The target was a KTSC domain-containing protein from Gammaproteobacteria, of which the sequence used here may represent a single domain. The binding site lay mainly on a helical surface, bordered by a strand and by loops that included the N-terminal segment.

Target sequence: MNMIPVRSSAIRAIGYDTDTNQLGIQFTSHSTIYTFYNVPFRVFNELMAAPSKGNYYHAYIEGNYKG

Starting nanobody (VHH): QVQLVESGGGLVQPGGSLRLSCVASGFTSSPYTAHLYGWFRQAPGKEREGLSRIVSTSNGYTSYSDSVKGRFTISRDNAKNTVYLQMNSLKPEDTAVYYCARWEYDLHSGTETVYWGQGTQVTVSS

Here is the predicted structure of the unmutated complex.
Amino acid sequence: MNMIPVRSSAIRAIGYDTDTNQLGIQFTSHSTIYTFYNVPFRVFNELMAAPSKGNYYHAYIEGNYKG
Amino acid sequence: QVQLVESGGGLVQPGGSLRLSCVASGFTSSPYTAHLYGWFRQAPGKEREGLSRIVSTSNGYTSYSDSVKGRFTISRDNAKNTVYLQMNSLKPEDTAVYYCARWEYDLHSGTETVYWGQGTQVTVSS
């Protein structure tokens, strides 16, 4: 999974694999890439468009997808 | 050739409305690329300000800056490859050049490319 650097206080980089529907998130506090499974492509798009990616993560991703 | 062309700018009185259009052409689609559109503005002597973004998916997820939330509405017509910005309750401080932007994400290489239009002038004056 290739990661895209983003401008966010909470998230350093985000990636998505269209073949496996996996979302990768690297938080600014960790070097680890956290993988979330069975994530629709629309959720990746919405995360990339969010004015606060950290708030989007907590509201729509955390606890909603296995990872 | 990829291109974004804004239109719909002009002179309007305070409290008035304008609708901006951004026509996208020359962009190719791929299952391994993602994109979204946004509107920015820049007043003389100021930094470019992000106003709104809209995703490419049919759900039409949108986001807004606090400065325009409730007054501006972003939308798109996928059949026309056009993004709109409806601007209501315009104020003199909304006077700026307004730019359409497209972010493209290449999911295979992990890269972001940003394309900009030429801009359209909006002037709010009594």

All structures and binding outcomes were computed predictions, and none was measured experimentally. Residues were numbered sequentially along each chain, without an antibody numbering scheme.

In the starting model, the binder's CDR1 and CDR2 lay along target residues Phe41 to Ala49, while CDR3 reached towards Asn2, Ile4 and Tyr16. Each candidate was compared with the parent, meaning the best design up to that point.

The substitution Y61M, in CDR2, reduced predicted binding. The tyrosine had rested against Glu46, Ala49 and Tyr56 of the target, and with methionine the binder could not be placed reliably. A flexible chain was probably a poor replacement for a broad ring spanning these residues.

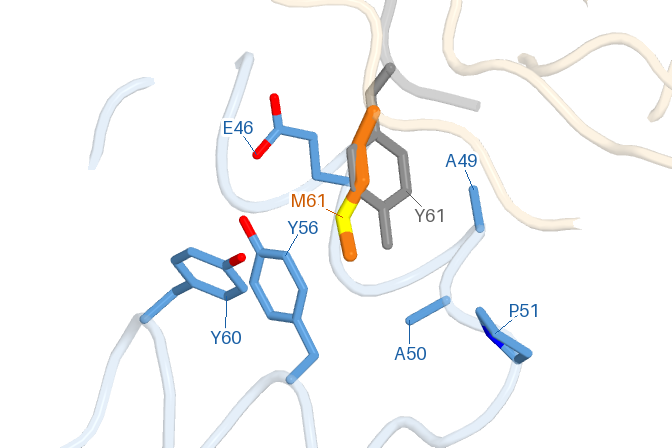
Y61M is shown near target Glu46, Ala49 and Tyr56, with the old side chain in gray, the new one in orange and target residues in blue. Each close-up shows one of several predicted models, with close polar atoms joined by dashes; the description keeps to bonds found in a majority of the models.

G110P, in CDR3, was expected to give a weaker binder. Gly110 had only grazed the target's N-terminal segment, from Asn2 to Pro5, and the candidate had no well-defined binding mode. Proline may have restricted a backbone shape that glycine allowed.

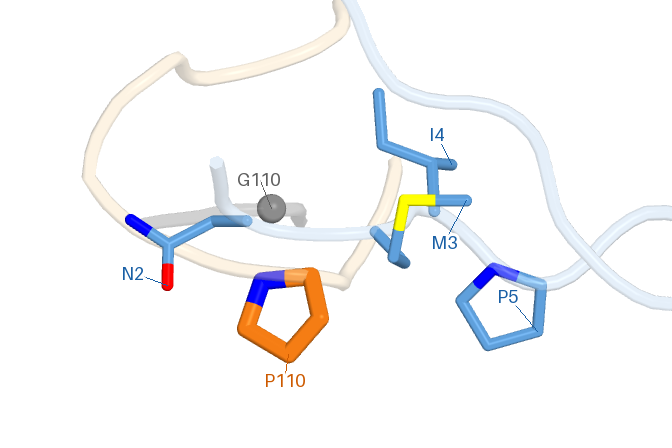
G110P is overlaid on the parent's pose beside target Asn2, Met3, Ile4 and Pro5.

With Y61E, predicted binding was reduced. The aromatic ring was lost, and the modelled complex became uncertain. Glutamate would also have brought a negative charge close to the target's Glu46.

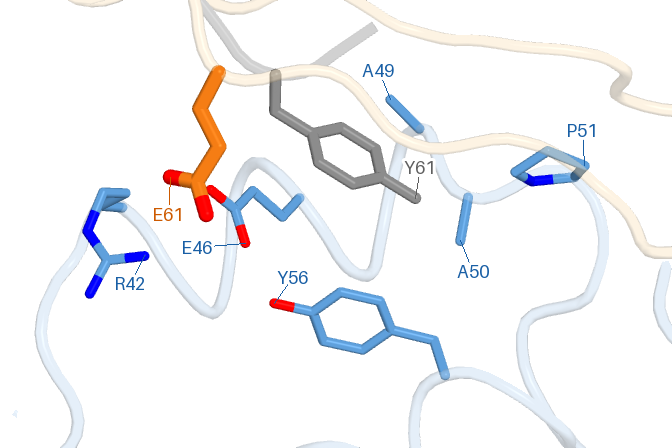
Y61E is shown with target Glu46, Ala49 and Tyr56.

A34K, in CDR1, lowered predicted binding. The alanine's methyl group had sat against target Phe41, whereas the lysine candidate found no dependable placement. A long, charged side chain probably suited this hydrophobic contact poorly.

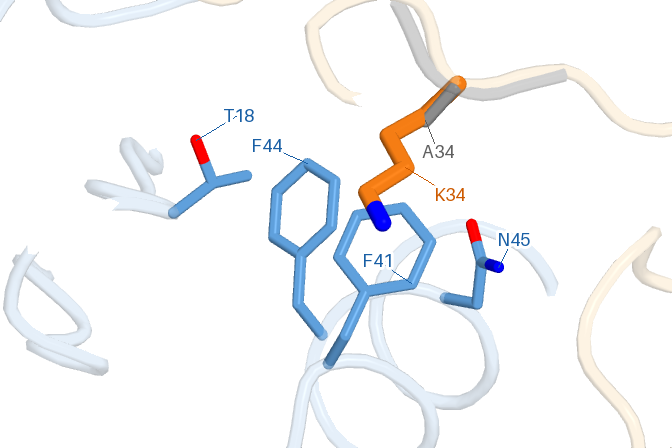
A34K is overlaid on the parent's pose near target Phe41, Phe44 and Asn45.

The G110D candidate was predicted to be a weaker binder. Its position on the target was unresolved, but aspartate may have added unwelcome bulk and charge where glycine had passed close to the target's N-terminal segment.

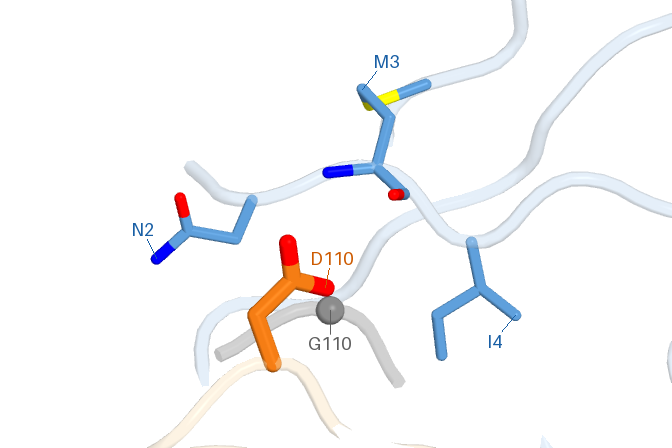
G110D is overlaid on the parent's pose next to target Asn2, Met3 and Ile4.

Predicted binding fell with L107F, in CDR3. Leucine had lain against target Tyr16 and Phe44, and phenylalanine gave no reliable complex. Although both side chains are hydrophobic, the larger, rigid ring may not have fitted between these aromatic neighbours.

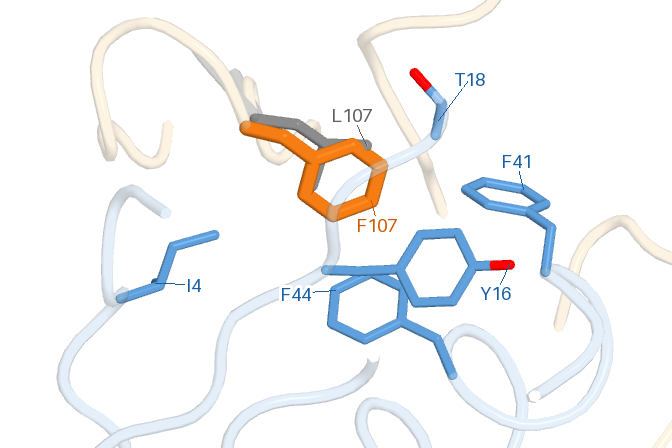
L107F is shown among target Tyr16, Phe41 and Phe44.

H108K, in CDR3, greatly improved predicted binding. Lysine kept the backbone hydrogen bond that histidine had made with target Asn2. New backbone hydrogen bonds appeared elsewhere, linking binder Pro31 to target Thr18, and binder His35 and Ser56 to target Asn45. The unchanged local contact did not explain the gain, although the distant bonds suggested a better seating of the whole binder. This candidate became the parent.

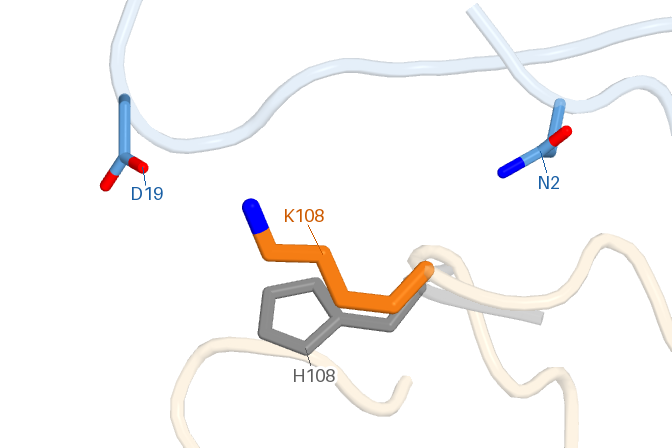
H108K is shown with target Asn2 and Asp19.

A34Y was expected to make a much weaker binder. The parent had held Ala34 against target Phe41, but this candidate could not be positioned with confidence. Together with the lysine result, this suggested that there was room for only a small side chain.

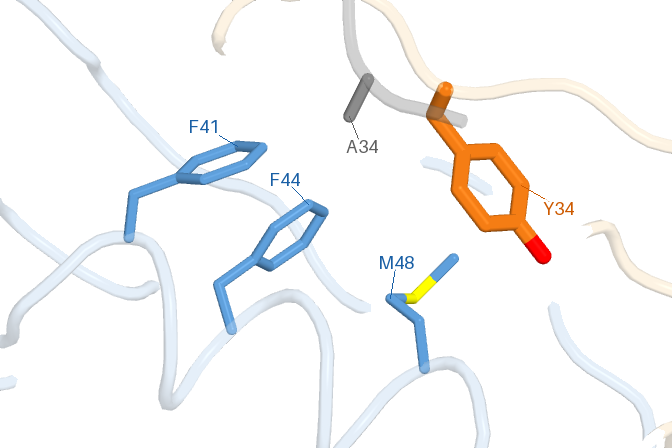
A34Y is shown beside target Phe41, Phe44 and Met48.

Introducing G110W sharply reduced predicted binding. The largest side chain replaced a glycine that had merely brushed target residues Asn2 to Pro5, and no trustworthy arrangement emerged. Crowding or a loss of backbone freedom could have been responsible.

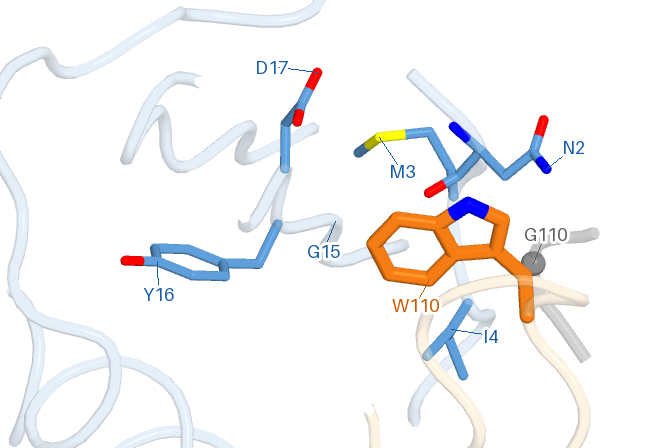
G110W is shown near target Asn2, Met3, Ile4 and Tyr16.

The CDR2 substitution N59S improved predicted binding. Like asparagine in the parent, serine lay against target Arg42 and hydrogen-bonded to Glu46, while binder Tyr61 gained a contact with target Ala50. The shorter polar side chain may have let CDR2 settle closer without giving up the bond. N59S was carried forward alongside H108K.

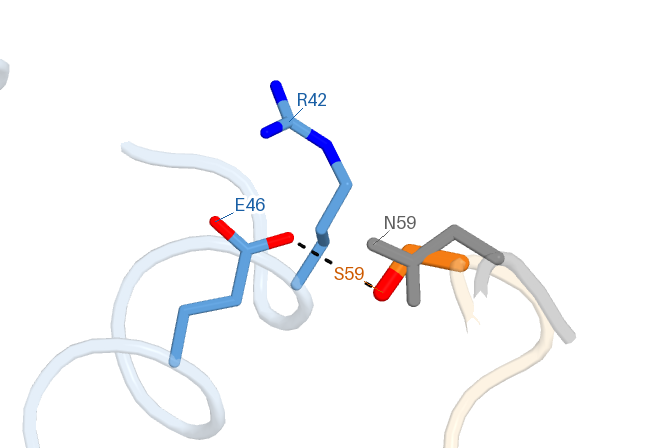
N59S is shown with target Arg42 and Glu46.

With L107G, predicted binding was greatly reduced. In this parent, the leucine had contacted target Phe41 and Phe44, and without its side chain the binding mode was uncertain. Since phenylalanine had also fared worse, this aromatic patch appeared to favor a hydrophobic partner of leucine's size and shape.

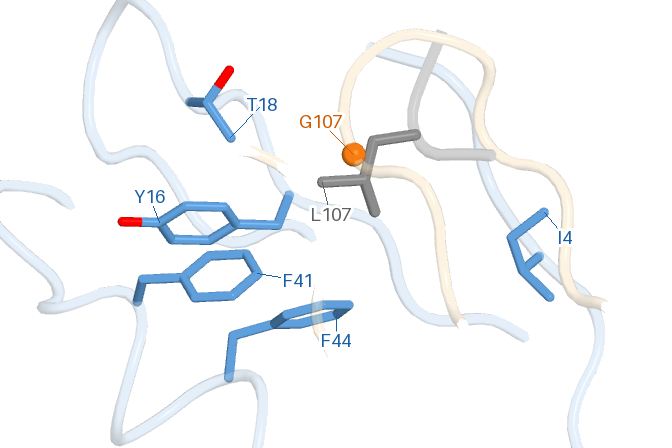
L107G is shown among target Tyr16, Phe41 and Phe44.

S109L, in CDR3, was expected to give a stronger binder. Leucine, like serine before it, made only marginal contact with target Asn2, but the neighbouring binder residue Lys108 now formed a salt bridge with target Asp19. The benefit may therefore have been indirect, arising from a loop shape that brought the opposite charges together. S109L joined H108K and N59S in the parent.

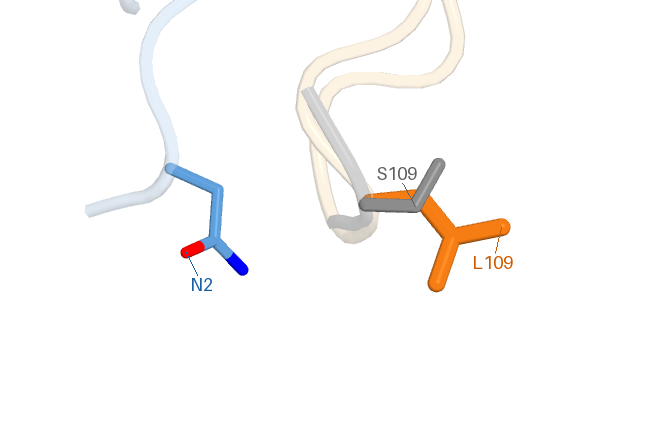
S109L is shown beside target Asn2.

T57L, in CDR2, markedly reduced predicted binding. Leucine retained threonine's contact with target Asn45 and also reached Arg42, but binder Ser59 lost its hydrogen bond to target Glu46. The extra bulk seemed to have disturbed a polar interaction worth more than the added packing.

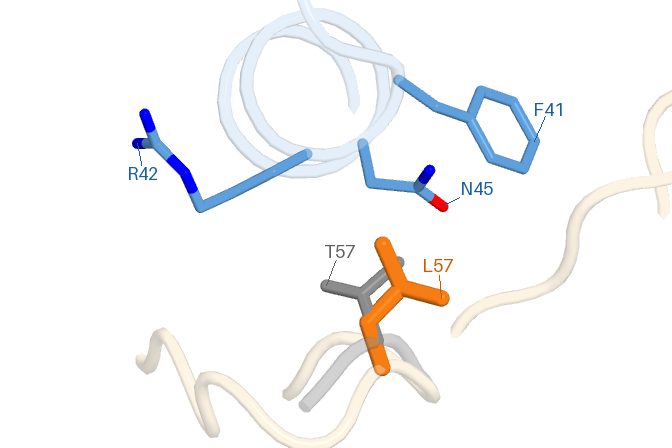
T57L is shown with target Phe41, Arg42 and Asn45.

When G110P was applied to the current parent, predicted binding was greatly reduced. Proline pressed against target Asn2, Met3 and Ile4, which glycine had only skimmed, and binder His35 and Ser56 gained hydrogen bonds to target Asn45. However, binder Ser59 lost contact with target Arg42, and binder Leu107 with target Phe41. A stiffer loop may have shifted the binder away from more valuable interactions.

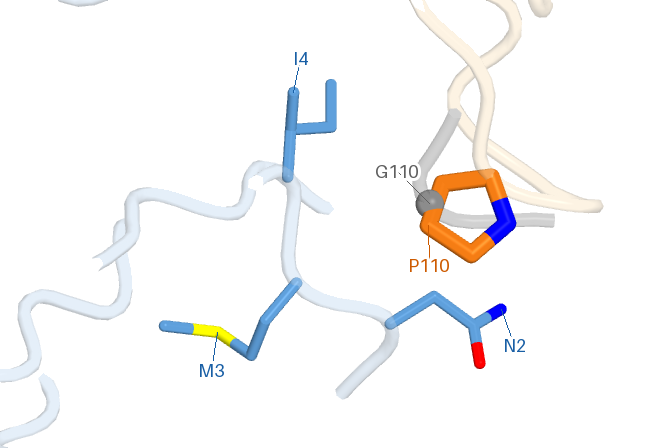
G110P is shown against target Asn2, Met3 and Ile4.

The Y61N candidate was predicted to be a far weaker binder. Tyrosine had by then covered target Glu46, Ala49, Ala50 and Tyr56, and asparagine left the complex poorly defined. Hydrophobic, acidic and neutral polar replacements had all fared worse, pointing to the ring as the likely requirement.

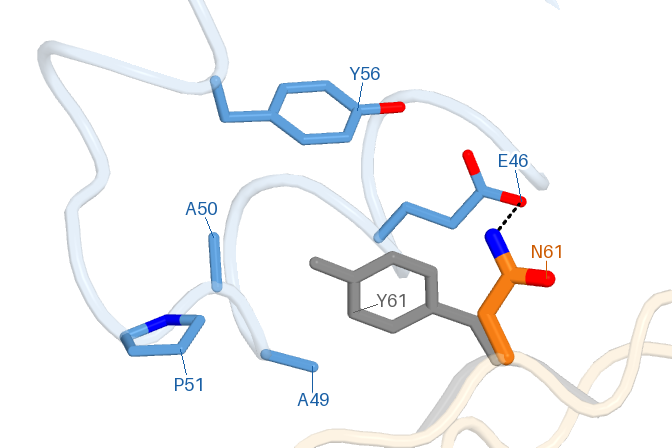
Y61N is shown with target Glu46, Ala49, Ala50 and Tyr56.

Predicted binding dropped steeply with Y105N, in CDR3. Tyrosine had bridged target Ile4 and Met48, whereas asparagine reached only Ile4, and binder Ser59 also parted from target Arg42. The small amide was probably too short and too polar to span this hydrophobic surface.

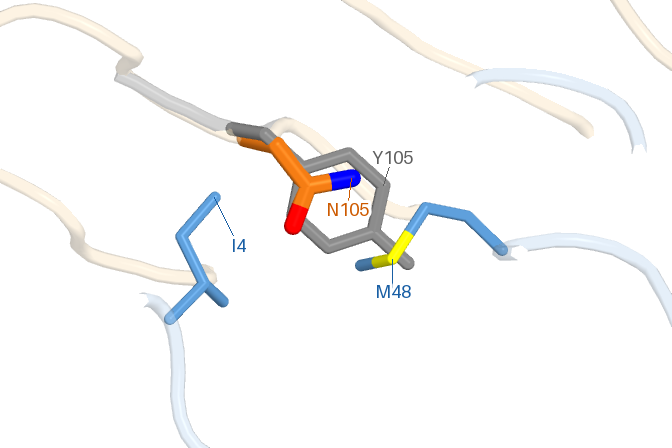
Y105N is shown with target Ile4 and Met48.

L36A, in CDR1, was expected to yield a much weaker binder. Leucine had covered target Met48 and Ala49, but alanine scarcely reached Ala49. Binder Leu107 exchanged target Phe41 for Tyr16, binder Thr57 replaced Ser59 against target Arg42, and binder Pro31 lost its hydrogen bond to target Thr18. Removing one hydrophobic support thus appeared to unsettle all three loops.

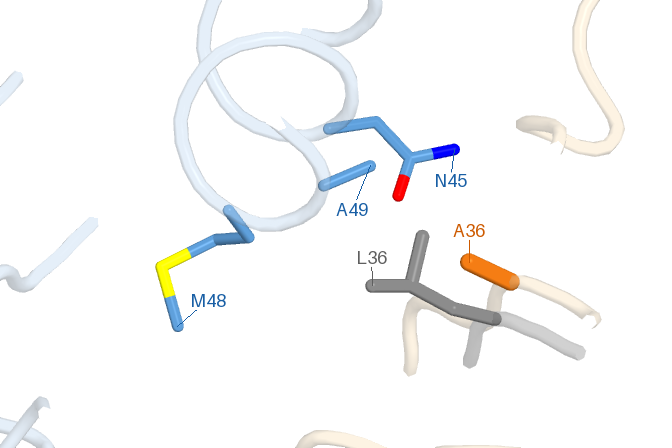
L36A is shown near target Asn45, Met48 and Ala49.

The best design overall carried N59S, H108K and S109L. It was expected to be a much stronger binder than the starting nanobody, and its interface was modelled with confidence.

Final sequence: QVQLVESGGGLVQPGGSLRLSCVASGFTSSPYTAHLYGWFRQAPGKEREGLSRIVSTSSGYTSYSDSVKGRFTISRDNAKNTVYLQMNSLKPEDTAVYYCARWEYDLKLGTETVYWGQGTQVTVSS

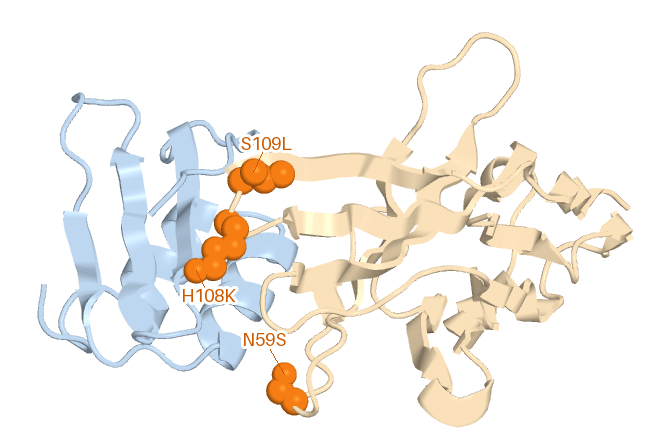
The whole final complex is shown with the target in pale blue, the binder in pale orange and the side chains changed by N59S, H108K and S109L as orange spheres.

Taken together, the predictions favored a binder with closely fitted packing along the target's helical surface. This meant a small residue at binder position 34 against target Phe41, leucine at 36 over Met48 and Ala49, and leucine at 107 against Phe41 and Phe44. Tyrosine was preferred at binder position 61, across target Glu46, Ala49, Ala50 and Tyr56, and at 105, between target Ile4 and Met48.

Around this core, the predictions favored a short hydrogen-bonding side chain at binder position 59 for target Glu46, and lysine at 108, which paired with target Asp19 once leucine occupied binder position 109. Glycine at 110 outranked every replacement tried. The changes they disfavored in the binder were added bulk at 34, 57 or 107, smaller side chains at 36, 105 or 107, and loss of the ring at 61. Additional contacts brought no predicted benefit when they displaced existing ones with target Phe41, Arg42 or Glu46.